# Nanobody design against a Microbacterium PIN domain nuclease

The site on this PIN domain nuclease, from a Microbacterium toxin-antitoxin system, posed a problem of mixed chemistry. Adjacent aspartates lay among leucines, valines and arginines, so a binder had to cover nonpolar surface without stranding charged groups away from water or a partner.

Target sequence: MTSFLLDTHVWLWMLDDNPRLRGRIRAIVQDESSDLHLSAASLWEISIKMHQGRLRLAGSTEEHLRDRLRVTRVSAVPIDASDAFAAGALPHHHADPFDRMIVTHARALKVPLLTADPRLAAYDVETVMD

Starting nanobody (VHH) sequence: QVQLVETGGGLVQAGGSLRLSCATSGFTVSLYISGWYRQAPGKERELVASIGIMGNTRYADSVKGRFTISRDNAKNTISLEMNSLKPDDTAVYYCNIRVFVGPSVSNWGQGTQVTVSS

The two are predicted to dock like this:
Amino acid sequence: MTSFLLDTHVWLWMLDDNPRLRGRIRAIVQDESSDLHLSAASLWEISIKMHQGRLRLAGSTEEHLRDRLRVTRVSAVPIDASDAFAAGALPHHHADPFDRMIVTHARALKVPLLTADPRLAAYDVETVMD
Amino acid sequence: QVQLVETGGGLVQAGGSLRLSCATSGFTVSLYISGWYRQAPGKERELVASIGIMGNTRYADSVKGRFTISRDNAKNTISLEMNSLKPDDTAVYYCNIRVFVGPSVSNWGQGTQVTVSS
Repeated sequence: MTSFLLDTHVWLWMLDDNPRLRGRIRAIVQDESSDLHLSAASLWEISIKMHQGRLRLAGSTEEHLRDRLRVTRVSAVPIDASDAFAAGALPHHHADPFDRMIVTHARALKVPLLTADPRLAAYDVETVMD
Repeated sequence: QVQLVETGGGLVQAGGSLRLSCATSGFTVSLYISGWYRQAPGKERELVASIGIMGNTRYADSVKGRFTISRDNAKNTISLEMNSLKPDDTAVYYCNIRVFVGPSVSNWGQGTQVTVSS
């Protein structure tokens, strides 16, 4: 069993079977032996975008989001105080606060981050891209 | 128990139109990727169209520009508008739902026959 952290877009692409989900990332998320994680920061980002009308998910309640985690076999990673401090201490590479927390969680769990954003490769974290 | 019931098929002349409907029960259709599939005699079942939870649609090359998939979340239904029908579209049409990862929901219904005469 190999563990991975998803960035926000990768999880949304899984939900929608988006054609951007391809190559190595697609192979990993399709593999039943993969242990998949999503930061609570990604859920926070999604919630903000839904409130703003920038992201339309049918069934926008917390229960619906929990159901989507369950059906995709993805575990949520909570944000604690250590995570918040560590995210603030990251080098400044233009990452937004959600990306900084996602990187922090990947580092804390010591797992590769599945992402299509090449800017996240600047951090001391293993990134997996297409 | 998940249940899917396809309706709206029939016999139509080439160039004609049909609207297929899929009534779903036992689950909330808006949580899943929804699809229409077809199977002609002697052929394997193939995906015709799909619609994701954010509304992104995909179509088989053979039907692009002629078919439109839609979903009504309030009625828990999936629809397929078929225009400019060709004899090659003759098949039994099925709806189904899936997730990207994990076991598919594989409760296939009886389907609905679409026959396109020349």

All structures, and every verdict on whether a change helped or hurt binding, were computed rather than measured. Numbering is sequential along each chain, and substitutions are always in the binder. Each design was built from and compared with the reference, the best design up to that point.

## The acidic patch and its flanks

Ile33→Arg + Arg98→Ser was predicted to be strongly deleterious. In the starting nanobody, Ile33 of CDR1 rested against target Asp17, and Arg98 of CDR3 formed a salt bridge with the same residue. The variant could not be placed reliably, so nothing showed that the new arginine could replace the old one.

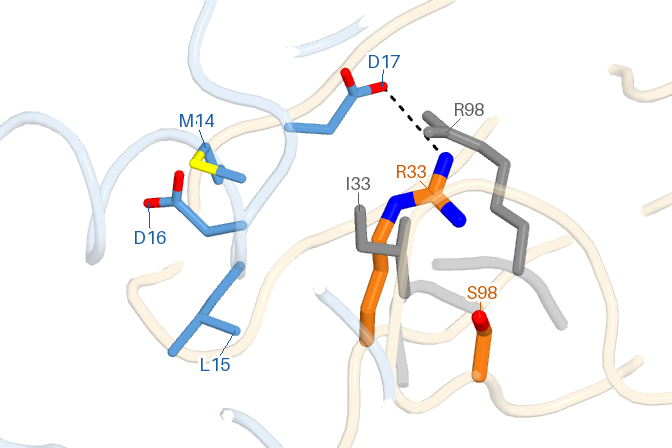
Ile33→Arg + Arg98→Ser near target Met14, Leu15, Asp16 and Asp17, with old side chains gray, new ones orange and target residues blue. Throughout, dashed lines are the polar contacts of just the one model drawn; the text follows the consensus of the predictions, so the two can differ.

For Ile33→Asn + Phe100→Tyr, the predicted effect was large and negative. Phe100 of CDR3 had lain against target Met14, Asp17, Leu21, Arg26, Val29 and Gln30. Both substitutions added polar groups that may have been costly to bury, although no dependable complex was available to confirm this.

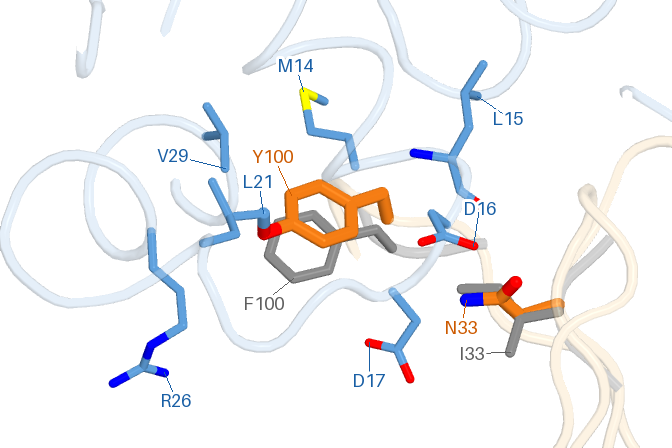
Ile33→Asn + Phe100→Tyr beside target Met14, Asp17, Leu21, Arg26 and Val29.

Ser30→Asn + Asn56→Arg + Pro103→Glu was also predicted to be highly deleterious. Ser30 of CDR1 had contacted target Ala58 and Arg68, while binder Asn56 and Pro103 only grazed the surface. The variant's placement was uncertain, and the old contacts did not explain so large a loss.

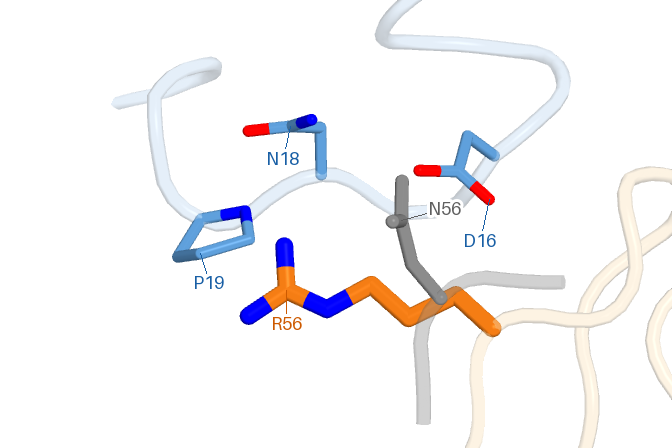
Asn56→Arg near target Asp16, Asn18 and Pro19.

Arg58→His + Arg98→Glu had a strongly negative predicted effect, leaving the starting nanobody as the reference. Both arginines had engaged target Asp17, with Arg58 of CDR2 hydrogen-bonding to its backbone. Glutamate at 98 plausibly turned attraction into repulsion, but the new contacts could not be established.

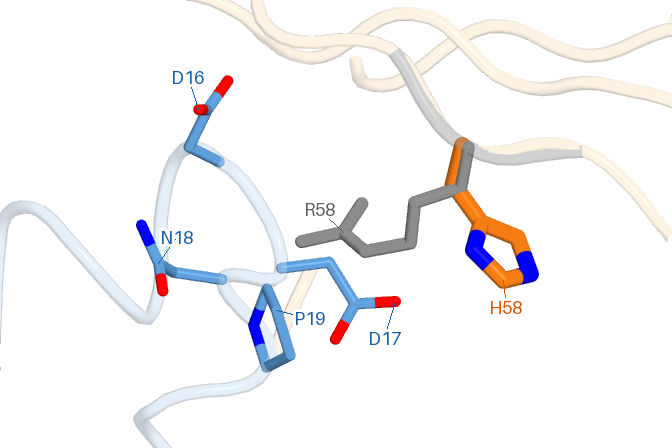
Arg58→His, with the variant laid onto the reference pose, beside target Asp16, Asp17, Asn18 and Pro19.

Asn56→Leu + Arg58→Gln + Val101→Pro was predicted to be strongly beneficial, and this design became the reference. In CDR2, Leu56 settled against target Asp16 and Asn18, which asparagine had only brushed. Gln58 kept the hydrogen bond to the target Asp17 backbone and added contact with Pro19. In CDR3, Pro101 met target Gln30, whereas valine had met Val29. Fuller packing and a stiffer loop may both have helped, but their contributions could not be separated.

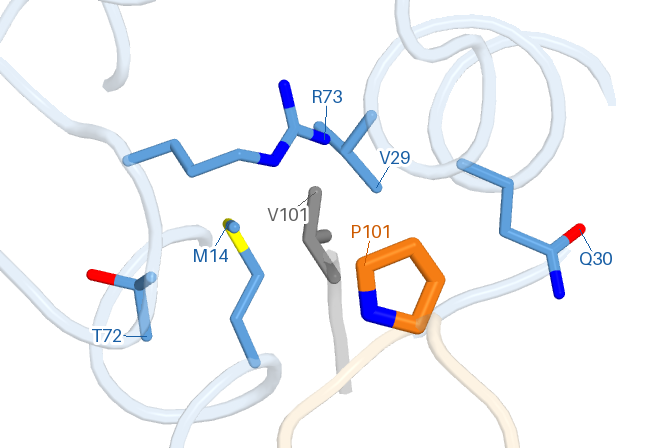
Val101→Pro among target Val29, Gln30, Thr72 and Arg73.

## CDR2 and the leucine-rich surface

The predicted effect of Ile53→Asp + Met54→Gly + Leu56→Asn was negative. Asp53 made a salt bridge with target Arg68 and a hydrogen bond to the Ala58 backbone. However, Gly54 gave up methionine's packing against target Leu12, Asp16 and Leu57, and Asn56 lost target Asn18. The new polar bonds, including others nearby, apparently did not repay the lost packing.

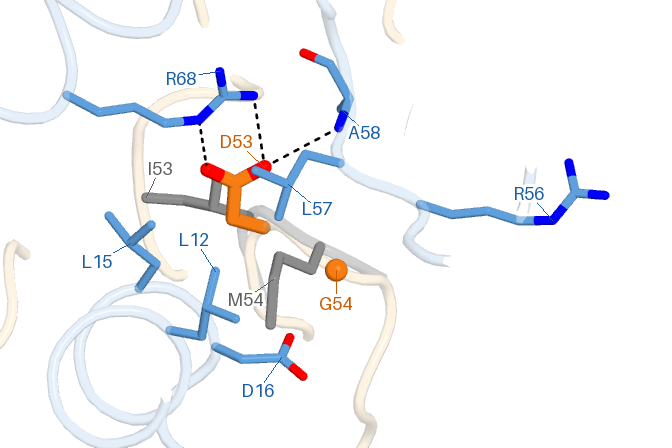
Ile53→Asp + Met54→Gly near target Leu12, Leu15, Asp16, Leu57, Ala58 and Arg68.

Met54→Phe + Arg98→Phe was predicted to be severely deleterious. Phe54 retained methionine's contacts and also reached target Leu55, but Phe98 could not form the salt bridge and scarcely met target Asp17. The backbone hydrogen bond between binder Ile53 and target Leu15 also disappeared. Losing the charge pair was a likely cause, though the ring at 54 may have contributed.

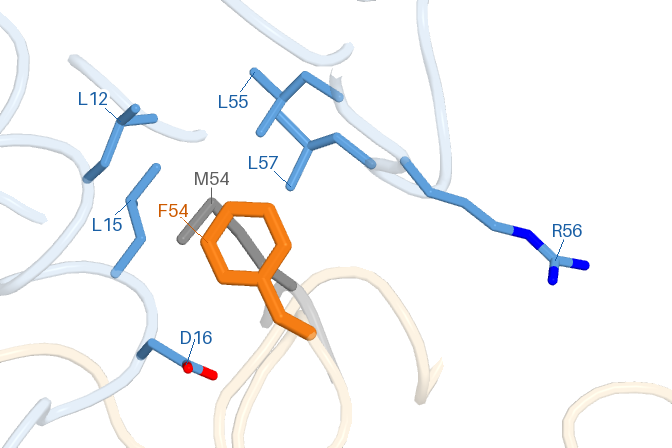
Met54→Phe beside target Leu12, Asp16, Leu55 and Leu57.

With Gly52→Ala + Leu56→Ile, the predicted effect was again strongly negative. Ala52 gained contact with target Asp16, but Ile56 only skimmed that residue and Asn18. Binder Ile53 and Gln58 lost their hydrogen bonds to the backbones of target Leu15 and Asp17, respectively. An extra methyl group, or branching nearer the main chain, may have unseated a closely fitted loop.

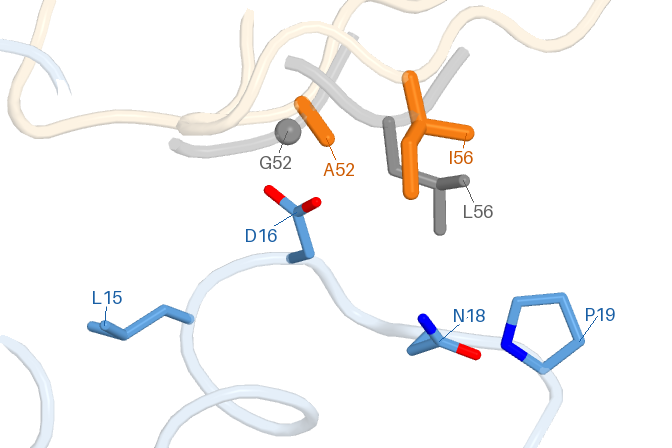
Gly52→Ala + Leu56→Ile near target Leu15, Asp16, Asn18 and Pro19.

Ile53→Tyr + Pro101→Ser was predicted to be deleterious. Tyr53 preserved isoleucine's contacts and added target Leu57, and Ser101 still met target Gln30, although binder Ile33 lost target Leu15. These modest changes offered no clear explanation. Crowding by the ring and a more flexible CDR3 were both possible.

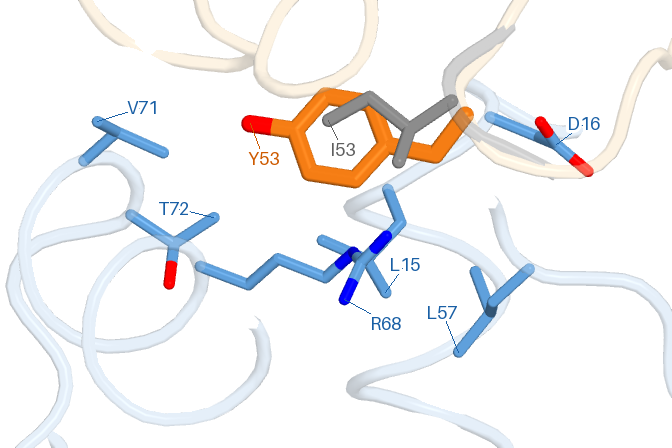
Ile53→Tyr among target Leu15, Asp16, Leu57 and Arg68.

Thr28→Asp + Ile53→Val had a positive predicted effect, and both substitutions entered the reference. Asp28 of CDR1 lightly touched target His64, where threonine had no stable partner. Val53 stayed against target Leu15 and kept its backbone hydrogen bond to Asp16, but lost the backbone bond to Leu15 and contact with Arg68. Meanwhile, binder Ile33 gained target Asp16 and binder Met54 gained target Leu55, suggesting that the smaller valine let its neighbours settle closer.

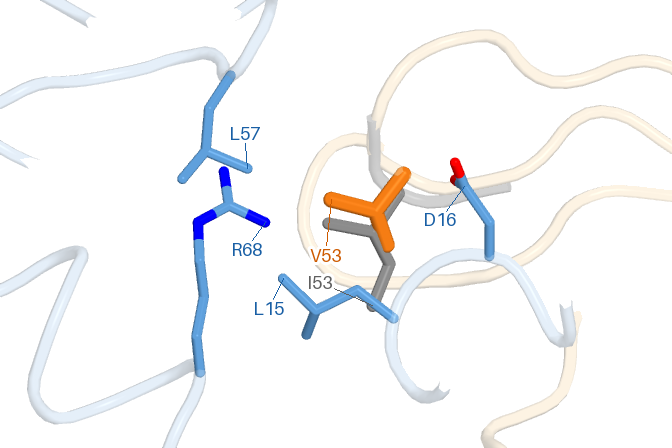
Ile53→Val beside target Leu15, Asp16, Leu57 and Arg68.

Ile33→Asp + Met54→Trp was predicted to be highly deleterious. Ile33 had covered target Leu15, Asp16 and Asp17, so aspartate would probably have faced two like charges. Tryptophan may also have been too bulky for methionine's place among the target leucines. Both readings remained tentative because no trustworthy binding geometry emerged.

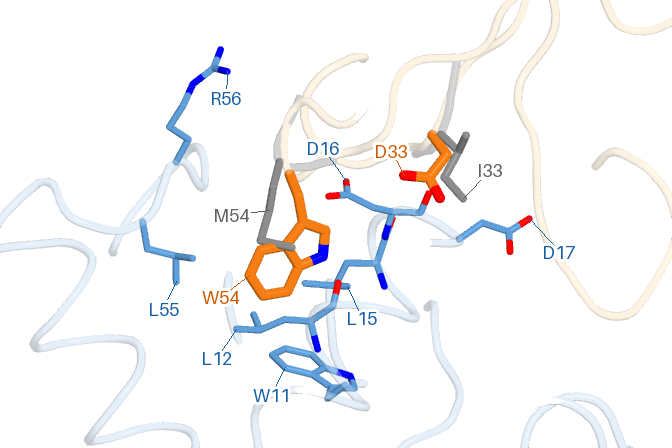
Ile33→Asp + Met54→Trp, with the variant laid onto the reference pose, near target Leu12, Leu15, Asp16, Asp17 and Leu55.

## The outer helices and the central aspartates

Val99→Thr + Phe100→Ile, both in CDR3, was predicted to be beneficial and was carried forward as the reference. Thr99, similar in shape to valine, remained against target Val71. Ile100 kept all of phenylalanine's partners except target Arg26, and binder Val53 regained target Arg68. A compact aliphatic group may have suited the surface around target Met14, Leu21 and Val29, but neither substitution was tested alone.

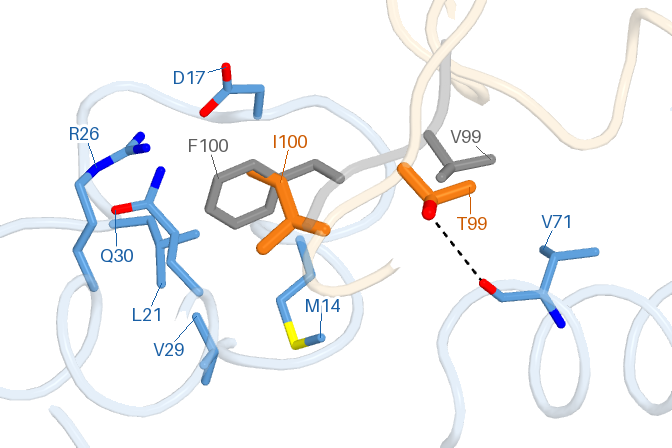
Val99→Thr + Phe100→Ile among target Met14, Leu21, Arg26, Val29, Gln30 and Val71.

For Ser30→Glu + Arg98→Ser, the predicted effect was negative. Glu30 lost serine's backbone hydrogen bond to target Arg68 and made only glancing contacts, with no salt bridge despite the complementary charge. Ser98 had no lasting target contact, consistent with a need for a long, positive side chain to reach target Asp17.

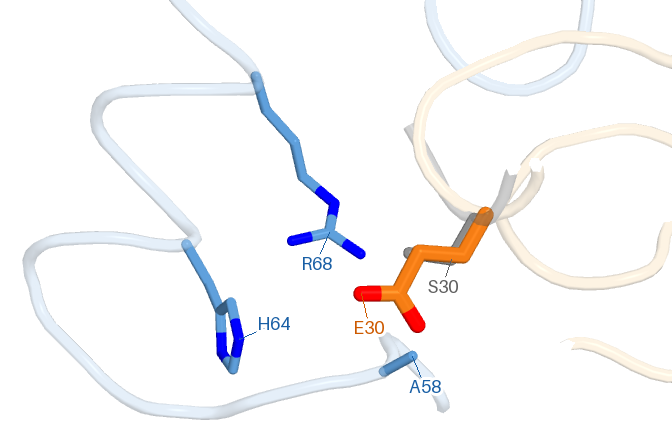
Ser30→Glu near target Ala58, His64 and Arg68.

A strongly negative effect was predicted for Met54→Glu + Leu56→Lys. Glu54 lost target Leu12 and brought its negative charge close to Asp16. Lys56 lay against target Asp16 and Asn18, as leucine had, without forming a salt bridge. Repulsion and the burial of unpaired charges were plausible costs.

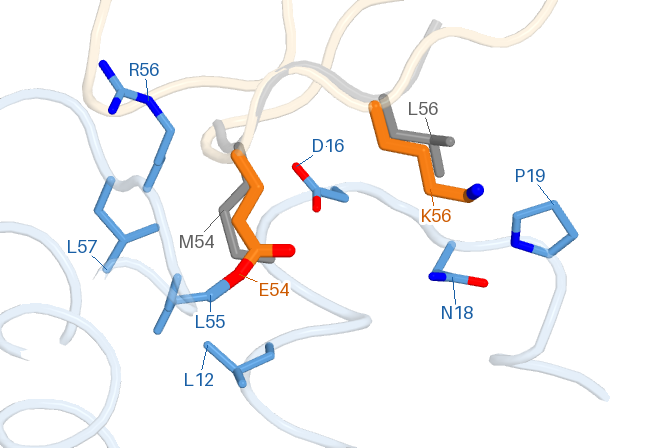
Met54→Glu + Leu56→Lys beside target Leu12, Asp16, Asn18, Leu55 and Leu57.

Tyr32→Met + Ile33→Pro + Leu56→Phe was predicted to be strongly deleterious. Met32 of CDR1 kept target Val71 and added Thr72, Pro33 retained isoleucine's partners, and Phe56 exchanged target Asn18 for Pro19. Elsewhere, binder Arg98 lost its packing against target Asp17 and approached the like-charged target Arg26, while binder Thr99 left target Val71. Proline's backbone constraint or the larger ring at 56 may have shifted the interface.

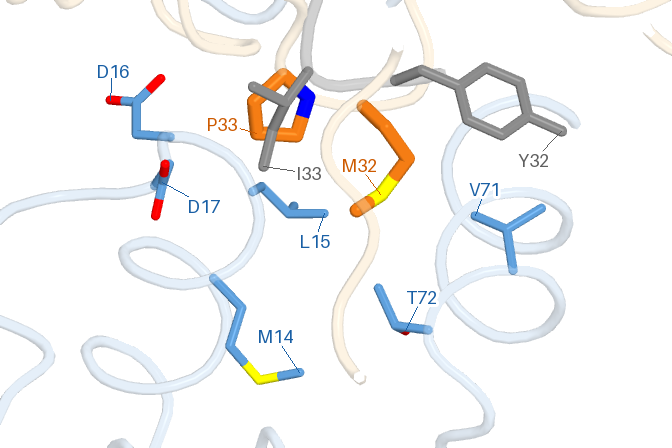
Tyr32→Met + Ile33→Pro near target Leu15, Asp16, Asp17, Val71 and Thr72.

## The whole interface

The best design combined Thr28→Asp + Ile53→Val + Asn56→Leu + Arg58→Gln + Val99→Thr + Phe100→Ile + Val101→Pro. Together these were predicted to be strongly beneficial relative to the start. The interface was modelled with confidence and included a hydrogen bond between binder Asp28 and target His64.

Final sequence: QVQLVETGGGLVQAGGSLRLSCATSGFDVSLYISGWYRQAPGKERELVASIGVMGLTQYADSVKGRFTISRDNAKNTISLEMNSLKPDDTAVYYCNIRTIPGPSVSNWGQGTQVTVSS

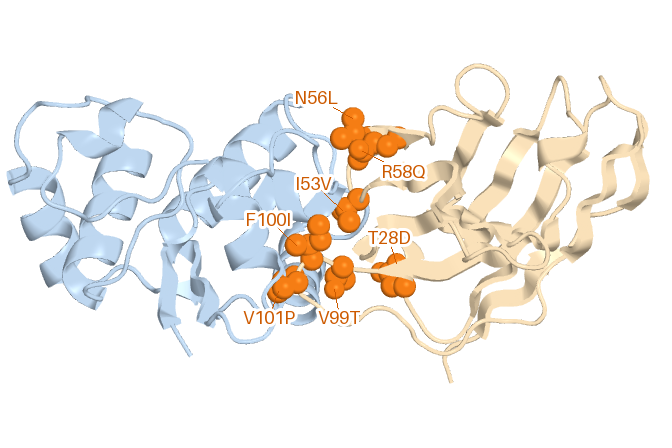
The final complex, with the target pale blue, the binder pale orange and side chains that differ from the start as orange spheres.

Because substitutions always came in groups, preferences at single positions remained inferences. The predictions favored a binder that surrounded target Asp16 and Asp17 with aliphatic side chains and a few well-placed polar partners. On the binder, Arg98 supplied the salt bridge, while Gln58 and the backbone at 53 and 54 supplied hydrogen bonds. Ile33, a small Val53, a flexible Met54 and Leu56 provided the packing. Toward the edges, the favored binder had Ile100 against target Met14, Leu21 and Val29, flanked by Thr99 and Pro101, with Asp28 and Ser30 in CDR1.

The predictions disfavored designs that removed binder Arg98, put a polar residue or proline at 33, or enlarged Ser30 or Gly52. The same held for aspartate or tyrosine at 53, for glycine, glutamate or an aromatic ring at 54, and for a basic, β-branched or aromatic residue at 56. Overall, they favored keeping the charge pair with target Asp17 and fitting modestly sized nonpolar side chains around it.